Biochemist: A phenylalanine stands out at this site, the first of three consecutive aromatic residues in a loop near the target's N terminus. The target is a Macro domain-containing protein from Pseudoprevotella muciniphila, and the binder is a 70-residue minibinder.

The target sequence is MYLSSRNFFYDEEELKGRVTPDTITSLQPDEVFVFGSDMNGIHDGGAAAYAVRHFGAIRGRGEGPQGQSYAIPTTSCSFMETHLAIENFIEHARMLPDTRFYVTRIGCGNAGYTDEQIAPLFVEAMSIPNIYLPKSFIDILLRGA

The starting binder is MTREERRERIRRQAAIHMEYMQRLFDRGREALEAKGGPMTEADRRYFDHIRELAAAFYRETDEKLRAALQ

Backbone model:
């Protein structure tokens, strides 16, 4: 992906308001549930199983849009593959500015990553107003070095 | 917001982004080491991608700081 013309600057108060709800049981038509998946699309537990039941996720599809959901692989793949999948997600969301994406704490369940390991992968999302992030990821991203 | 306050905000956000870019590079290197074996062409393209992303952040920061001097 050619990245030479990106805007990565953000308004801190606006970003603090872009928090993914802790519990998502329904979606408006322009909202998408972003969940962590097995690379092979097993979708048998956690957020993936919920997305199959409620938001149109597709078993066998480990990455990308499916119904009113988006899968980001975090198990059965390397950290580098997860990072590239997050990059793919961010570009997808950038191209759909009228769709709101609710990112969950992907990778922080069965995949065994900590919030501190995953949140930095979303640094580019800080400036993208239709990407919502877990509160913990926003808090981590706003901490100064 | 004064001109100086705007420039300082730009510098702060840029420093945060570059710190996280460095952490992402380090995490990628750790993952490569844990995978073992020789560096593949896919591994090389991954690190080239990370360097390109960091360069894009640097270019935009420089552009924003220059614009803030006007």
């Amino acid at each position: 992906m050619y990245l030479s013309s990106r805007n990565f600057f953000y308004d801190e108060e606006e970003l603090k308001g872009r928090v993914t709800p802790d519990t998502i049981t329904s979606l408006q038509p322009d909202e998408v549930f972003v969940f962590g998946s097995d690379m092979n699309g097993i979708h048998d537990g956690g957020a993936a199983a919920y997305a199959v039941r409620h938001f149109g996720a597709i078993r066998g599809r480990g990455e990308g849009p499916q119904g009113q959901s988006y899968a980001i692989p975090t198990t059965s793949c390397s950290f580098m593959e997860t990072h590239l999948a997050i990059e793919n997600f961010i570009e997808h969301a950038r191209m759909l500015p009228d769709t709101r994406f609710y990112v969950t704490r992907i990778g922080c369940g069965n995949a065994g990553y900590t919030d501190e390991q995953i949140a930095p992968l979303f640094v580019e999302a800080m400036s993208i107003p239709n990407i919502y992030l877990p509160k913990s990821f926003i808090d981590i991203l706003l901490r100064g070095a | 917001m004064t001109r100086e306050e705007r420039r300082e905000r730009i510098r702060r956000q840029a420093a945060i982004h570059m710190e996280y870019m460095q952490r992402l590079f380090d995490r990628g290197r750790e993952a490569l080491e844990a995978k073992g074996g020789p560096m593949t062409e896919a591994d090389r393209r991954y690190f080239d991608h990370i360097r390109e992303l960091a360069a894009a952040f640097y270019r935009e920061t420089d552009e924003k700081l220059r614009a803030a001097l006007q």

Structural biologist: That is target F8, followed by F9 and Y10. The binder's two helices reach from that loop, past target P120 and V123, to target F79, M80 and H83. Every structure and outcome here is computed, and none is measured in a lab. Each variant is compared with the incumbent, the best design so far.

Biochemist: Binder E60, in helix 2, lies against target N7, F8 and F9 and hydrogen-bonds to the F8 backbone. Is predicted binding lower or higher after E60R?

Structural biologist: Neither; it is essentially the same. The arginine keeps only the contact with F8, while binder R9 and L53 also lose contacts. The glutamate's charge and hydrogen bond appear dispensable. The starting design remains the incumbent.

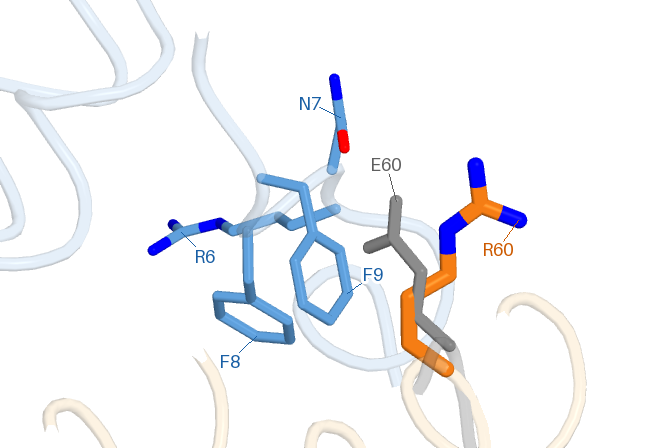
E60R beside target R6, N7, F8 and F9, with the old side chain gray, the new one orange and target residues blue. Dashes in these pictures mark polar contacts in a single prediction; some don't hold up in repeat predictions, and the text doesn't count them.

Biochemist: Binder A14, in helix 1, just grazes target F9. Can A14S be regarded as beneficial?

Structural biologist: No, it is predicted to be inconsequential and is not kept. Serine grazes F9 too, although binder T61 slips off that ring. A small hydroxyl probably has little to do at this fringe.

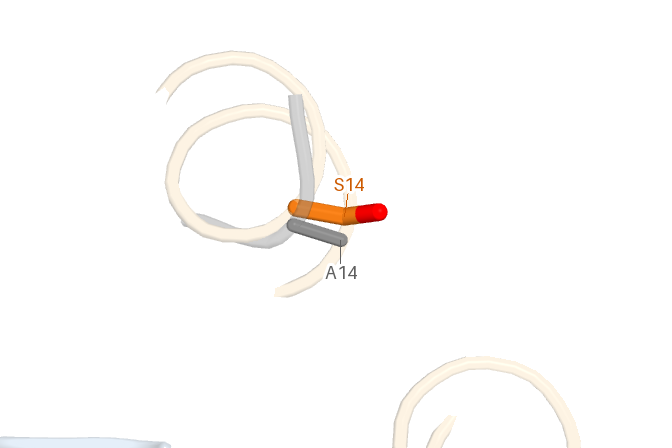
A14S, with no target residue near enough to be drawn.

Biochemist: Binder R27, in helix 1, rests against target F79 and Q117. Suppose it becomes lysine, R27K. What happens to binding?

Structural biologist: Predicted binding decreases, and the variant cannot be placed with confidence. Both residues are positive, so arginine's reach or its flat guanidinium group, which suits an aromatic neighbor, may be what matters. R27 stays.

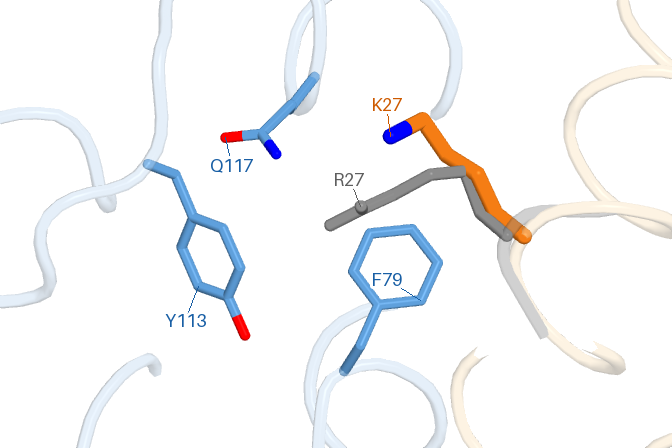
R27K near target F79, Y113 and Q117.

Biochemist: In binder helix 2, E52 brushes target M1 and T61 touches target F9. Might the E52W, T61I variant be expected to bind more poorly?

Structural biologist: Yes, poorer binding is expected, so both are dropped. There is no reliable pose to explain the loss, and either replacement could be responsible.

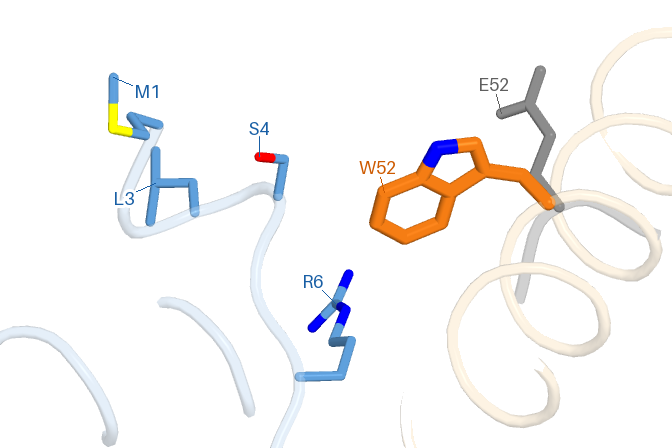
E52W near target M1, L3, S4 and R6.

Biochemist: Back to binder E60, against target N7, F8 and F9. Is predicted binding lower or higher after E60Y?

Structural biologist: Lower, with no trustworthy pose, so glutamate stays. Since arginine is tolerated, the lost negative charge is an unlikely cause. A rigid ring may fit beside this loop less easily than a flexible chain.

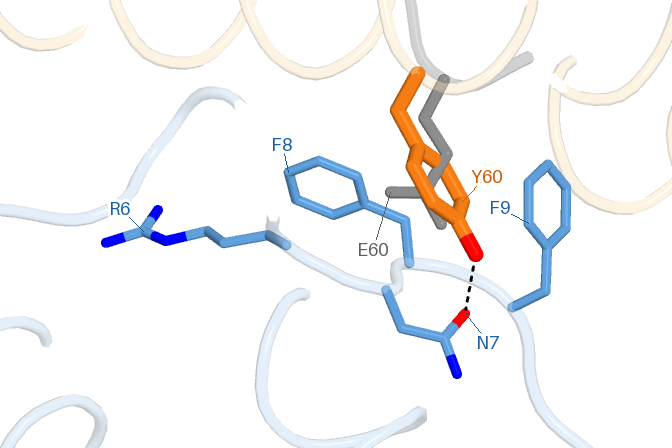
E60Y beside target R6, N7, F8 and F9.

Biochemist: Binder F57, in helix 2, leans on target F8. Does F57I count as beneficial for engaging the target?

Structural biologist: Yes, it is predicted to help, and this variant becomes the incumbent. Isoleucine still touches F8, while binder R9 loses its hydrogen bond to the target Y10 backbone and binder T61 leaves F9. Those contacts don't explain the gain, though a smaller hydrophobic group may fit the ring more comfortably.

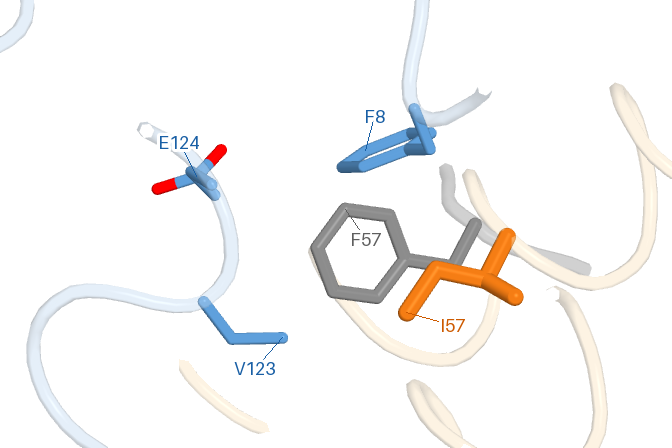
F57I near target F8, V123 and E124.

Biochemist: Binder R27 still lies against target F79 and Q117. What happens with R27P?

Structural biologist: Predicted binding falls sharply, no dependable pose emerges, and the variant is discarded. Proline lacks arginine's reach and also the backbone NH a helix needs, so it may distort helix 1.

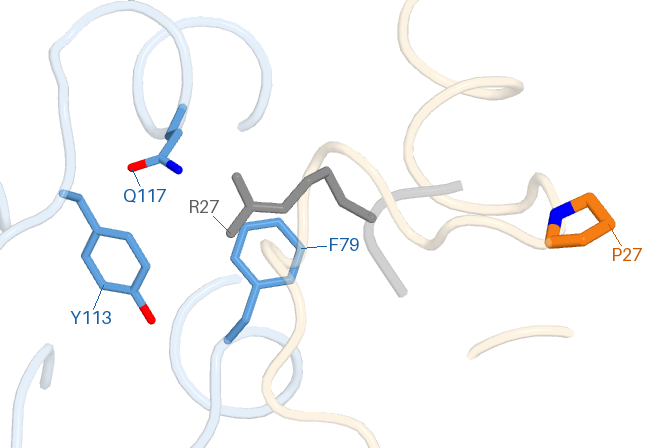
R27P laid onto the earlier design's pose, near target F79, Y113 and Q117.

Biochemist: Binder R9, in helix 1, now only skims target Y10, and binder D43, in helix 2, skims target M80. Might R9L with D43L be expected to bind more poorly?

Structural biologist: Yes, much more poorly in the prediction, and neither is kept. The pose is uncertain, and such marginal contacts don't account for the loss. Trading charged, peripheral residues for leucines may unsettle the binder itself, but their effects can't be separated.

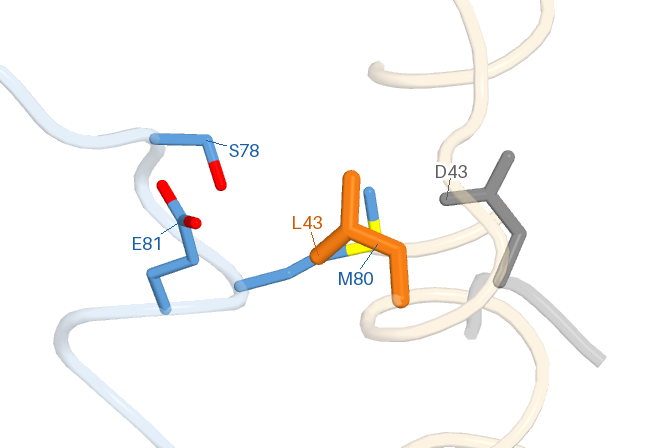
D43L laid onto the earlier design's pose, near target S78, M80 and E81.

Biochemist: Binder R27 touches target F79 and Q117, while binder I50, in helix 2, scarcely reaches target H83. Is predicted binding lower or higher after R27K with I50M?

Structural biologist: Lower, so the incumbent stands. Methionine settles against H83 and binder Y20 gains target G144, but lysine holds F79 without Q117. R27K is unfavorable alone too, making it the likelier culprit; the methionine's own effect is unknown.

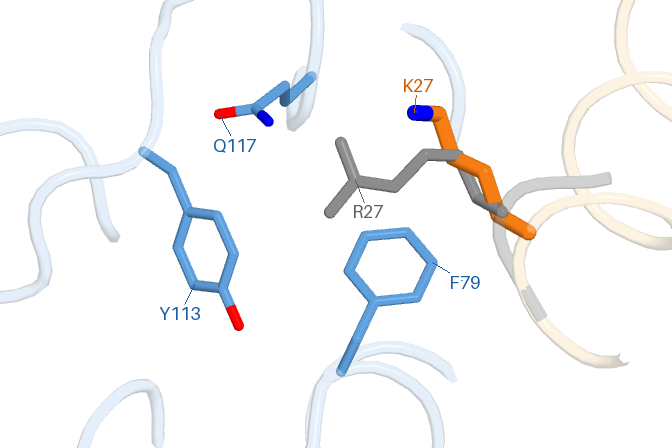
R27K, from the variant with I50M, near target F79, Y113 and Q117.

Biochemist: Binder Q13, in helix 1, touches target F9 and Y10 and hydrogen-bonds to the Y10 backbone. Binder A56, in helix 2, touches target F8. Is Q13Y with A56Y beneficial?

Structural biologist: No, it is predicted to be severely detrimental and is set aside. No convincing pose results. Two added rings could crowd the aromatic loop, and the glutamine's hydrogen bond may be missed, but neither replacement can be singled out.

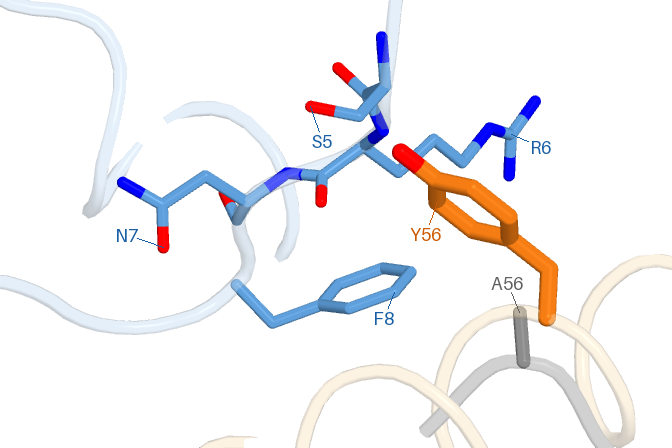
A56Y laid onto the earlier design's pose, near target S5, R6, N7 and F8.

Biochemist: Binder Y20, in helix 1, contacts target P120, V123 and L141 and hydrogen-bonds to the target I140 backbone. What does Y20N do to binding?

Structural biologist: Predicted binding increases greatly, giving a new incumbent. Asparagine keeps V123 and L141 and hydrogen-bonds to the L141 backbone instead. Binder H17 loses V123, but binder E19, M21 and R23 now meet target G144, V123 and P120, respectively. The shorter side chain plausibly lets helix 1 settle closer while still offering the backbone a polar partner.

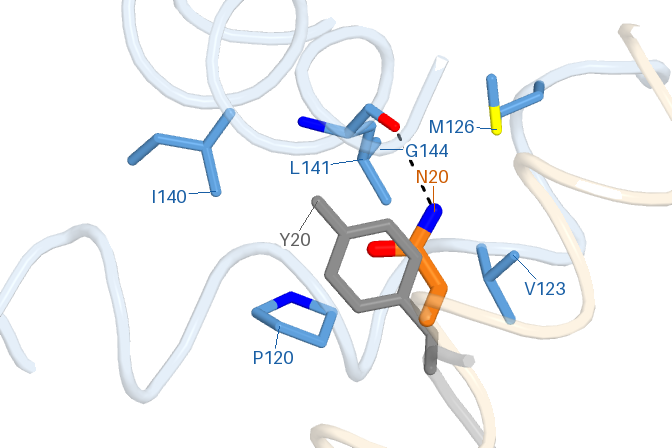
Y20N among target P120, V123, M126, I140, L141 and G144.

Biochemist: Binder A31, in helix 1, now touches target M80, and binder A42, in helix 2, grazes target M80 and E81. Might A31N with A42R be expected to bind more poorly?

Structural biologist: Yes, weaker binding is expected, and both alanines stay. The arginine contacts M80 and forms a salt bridge with E81, and the asparagine meets target F79. However, binder M21, L32 and Y46 lose contact with target V123, M80 and F79, respectively. That lost packing may outweigh the salt bridge, whichever replacement causes it.

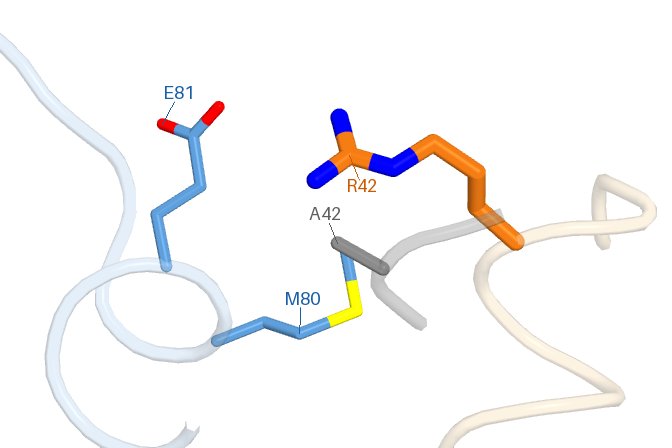
A42R beside target M80 and E81.

Biochemist: Binder E19, in helix 1, rests on target G144. Is predicted binding lower or higher after E19Q?

Structural biologist: Essentially unchanged, so it is not adopted. Glutamine keeps G144, and both it and binder R23 hydrogen-bond to the target R143 backbone. Such bonds near a chain end may be worth little, since water competes for them.

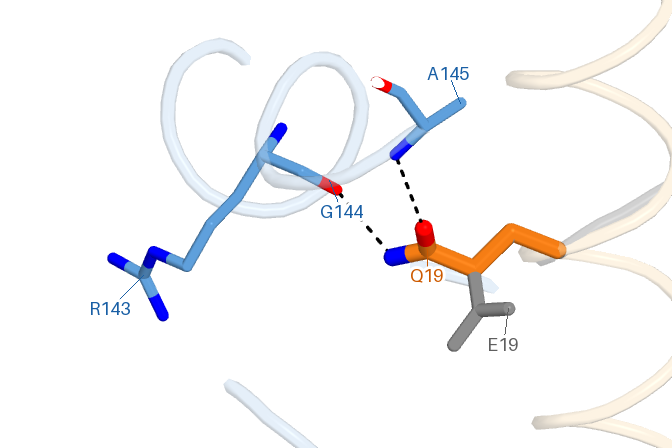
E19Q near target R143, G144 and A145.

Biochemist: Binder Y46, in helix 2, sits against target F79, M80 and H83. Can Y46F be regarded as beneficial?

Structural biologist: No, the prediction makes it neutral, and tyrosine stays. Phenylalanine touches the same residues, suggesting the hydroxyl is optional. Elsewhere, binder H49 gains target L3, while binder M21 and L32 lose their contacts.

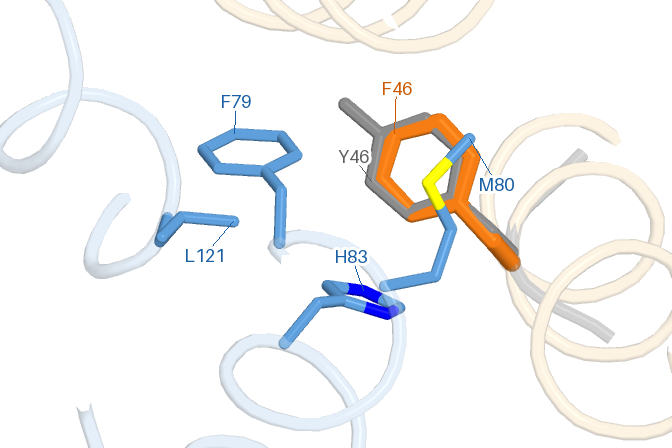
Y46F near target F79, M80, H83 and L121.

Biochemist: Binder L53, in helix 2, contacts target F8 and E124. If L53R is introduced, what happens?

Structural biologist: Predicted binding stays put, as does the incumbent. Arginine forms salt bridges with target E87 and E124 but gives up F8. Among other shifts, binder H17 loses target Y10 and its hydrogen bond to the F8 backbone. Gains at the acidic patch may simply offset losses at the loop.

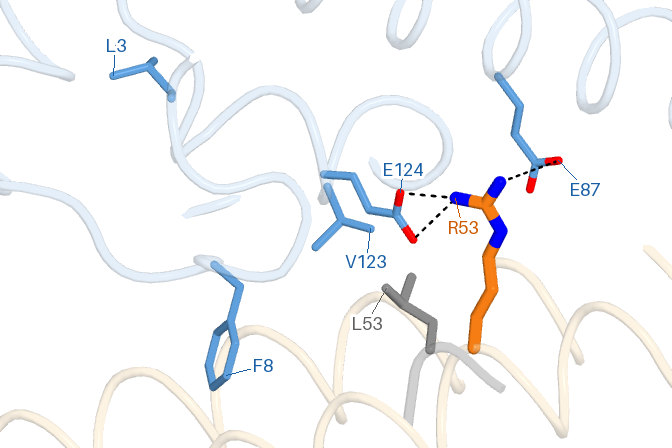
L53R near target L3, F8, E87, V123 and E124.

Biochemist: Again, binder Y46 lies on target F79, M80 and H83. Might Y46E be expected to bind more poorly?

Structural biologist: Yes, far poorer binding is predicted, with no credible pose, and it is rejected. Given that phenylalanine is tolerated, this largely nonpolar patch seems to want a ring, and a carboxylate would be costly to bury there.

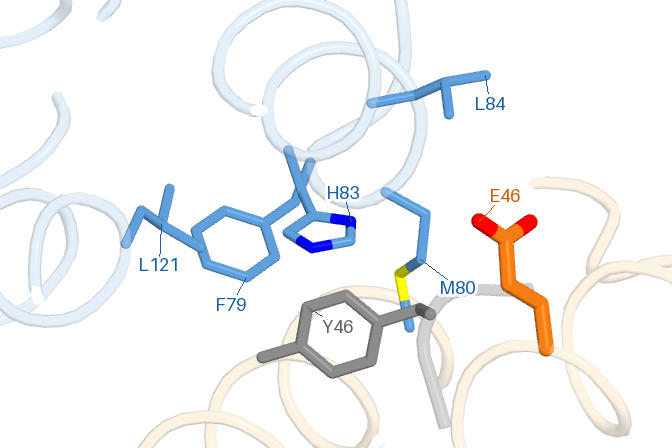
Y46E laid onto the earlier design's pose, near target F79, M80, H83, L84 and L121.

Biochemist: In binder helix 2, A42 grazes target M80 and E81, and F47 touches M80. Is predicted binding lower or higher after A42N with F47L?

Structural biologist: Lower, so neither is carried forward. Neither new side chain keeps steady contact with the target. Binder A31 shifts from M80 to target F79, and binder L24 from target P120 to H83. Uncovering M80 may be the cost, though the blame can't be divided.

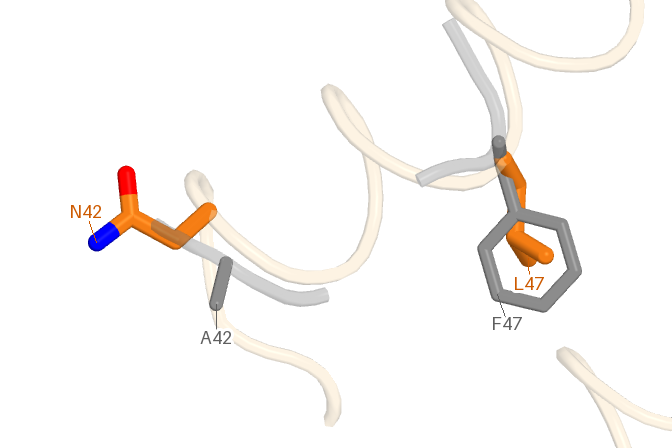
A42N and F47L, with the old binder laid onto the new pose and no target residue near enough to be drawn.

Biochemist: In binder helix 1, H17 touches target F8 and Y10 and hydrogen-bonds to the F8 backbone, while L24 touches target P120 and L121. Is H17L with L24I beneficial?

Structural biologist: Yes, it is predicted to be, and it becomes the incumbent. Leucine gives up the hydrogen bond but contacts F8, F9 and Y10, and isoleucine adds target H83. Binder Y46 gains target L84 and a hydrogen bond to H83, while binder A31 and L32 leave M80. Broader nonpolar packing may explain the gain, but the credit belongs to the pair.

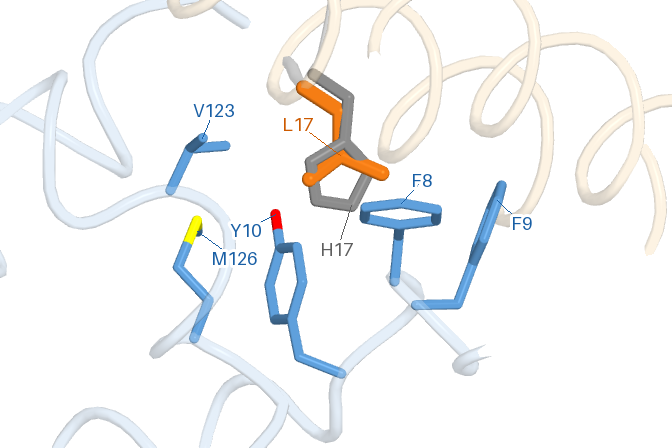
H17L near target F8, F9, Y10, V123 and M126.

Biochemist: Which design is best overall?

Structural biologist: That one, carrying F57I, Y20N, H17L and L24I. It is predicted to bind far better than the start, with a confidently modelled interface.

Its sequence is MTREERRERIRRQAAILMENMQRIFDRGREALEAKGGPMTEADRRYFDHIRELAAAIYRETDEKLRAALQ

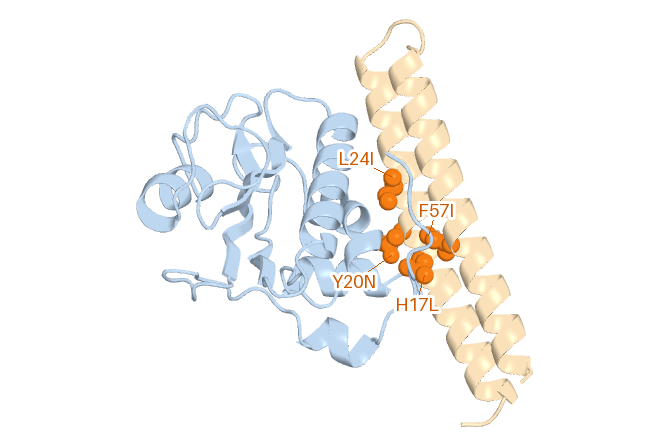
The final complex, with the target pale blue, the binder pale orange and side chains that differ from the start as orange spheres.

Biochemist: What does this target want from a binder?

Structural biologist: At the target's F8, F9 and Y10 loop, the predictions favor medium-sized aliphatic side chains: binder I57 and, judged only together with I24, L17. Binder Q13 supplies a backbone hydrogen bond there. Near target V123 and L141, they strongly favor a short polar residue, binder N20, over tyrosine. Binder I24 covers target H83, P120 and L121. Around target F79 and M80, they favor arginine at binder position 27 and an aromatic ring at 46, with F47 also covering M80.

They argue against lysine or proline at binder position 27, glutamate at 46, tyrosine at 60, and paired tyrosines at 13 and 56 or leucines at 9 and 43. Extra salt bridges and peripheral hydrogen bonds bring no predicted gain in these variants, so the predictions favor attending to side-chain size and fit first.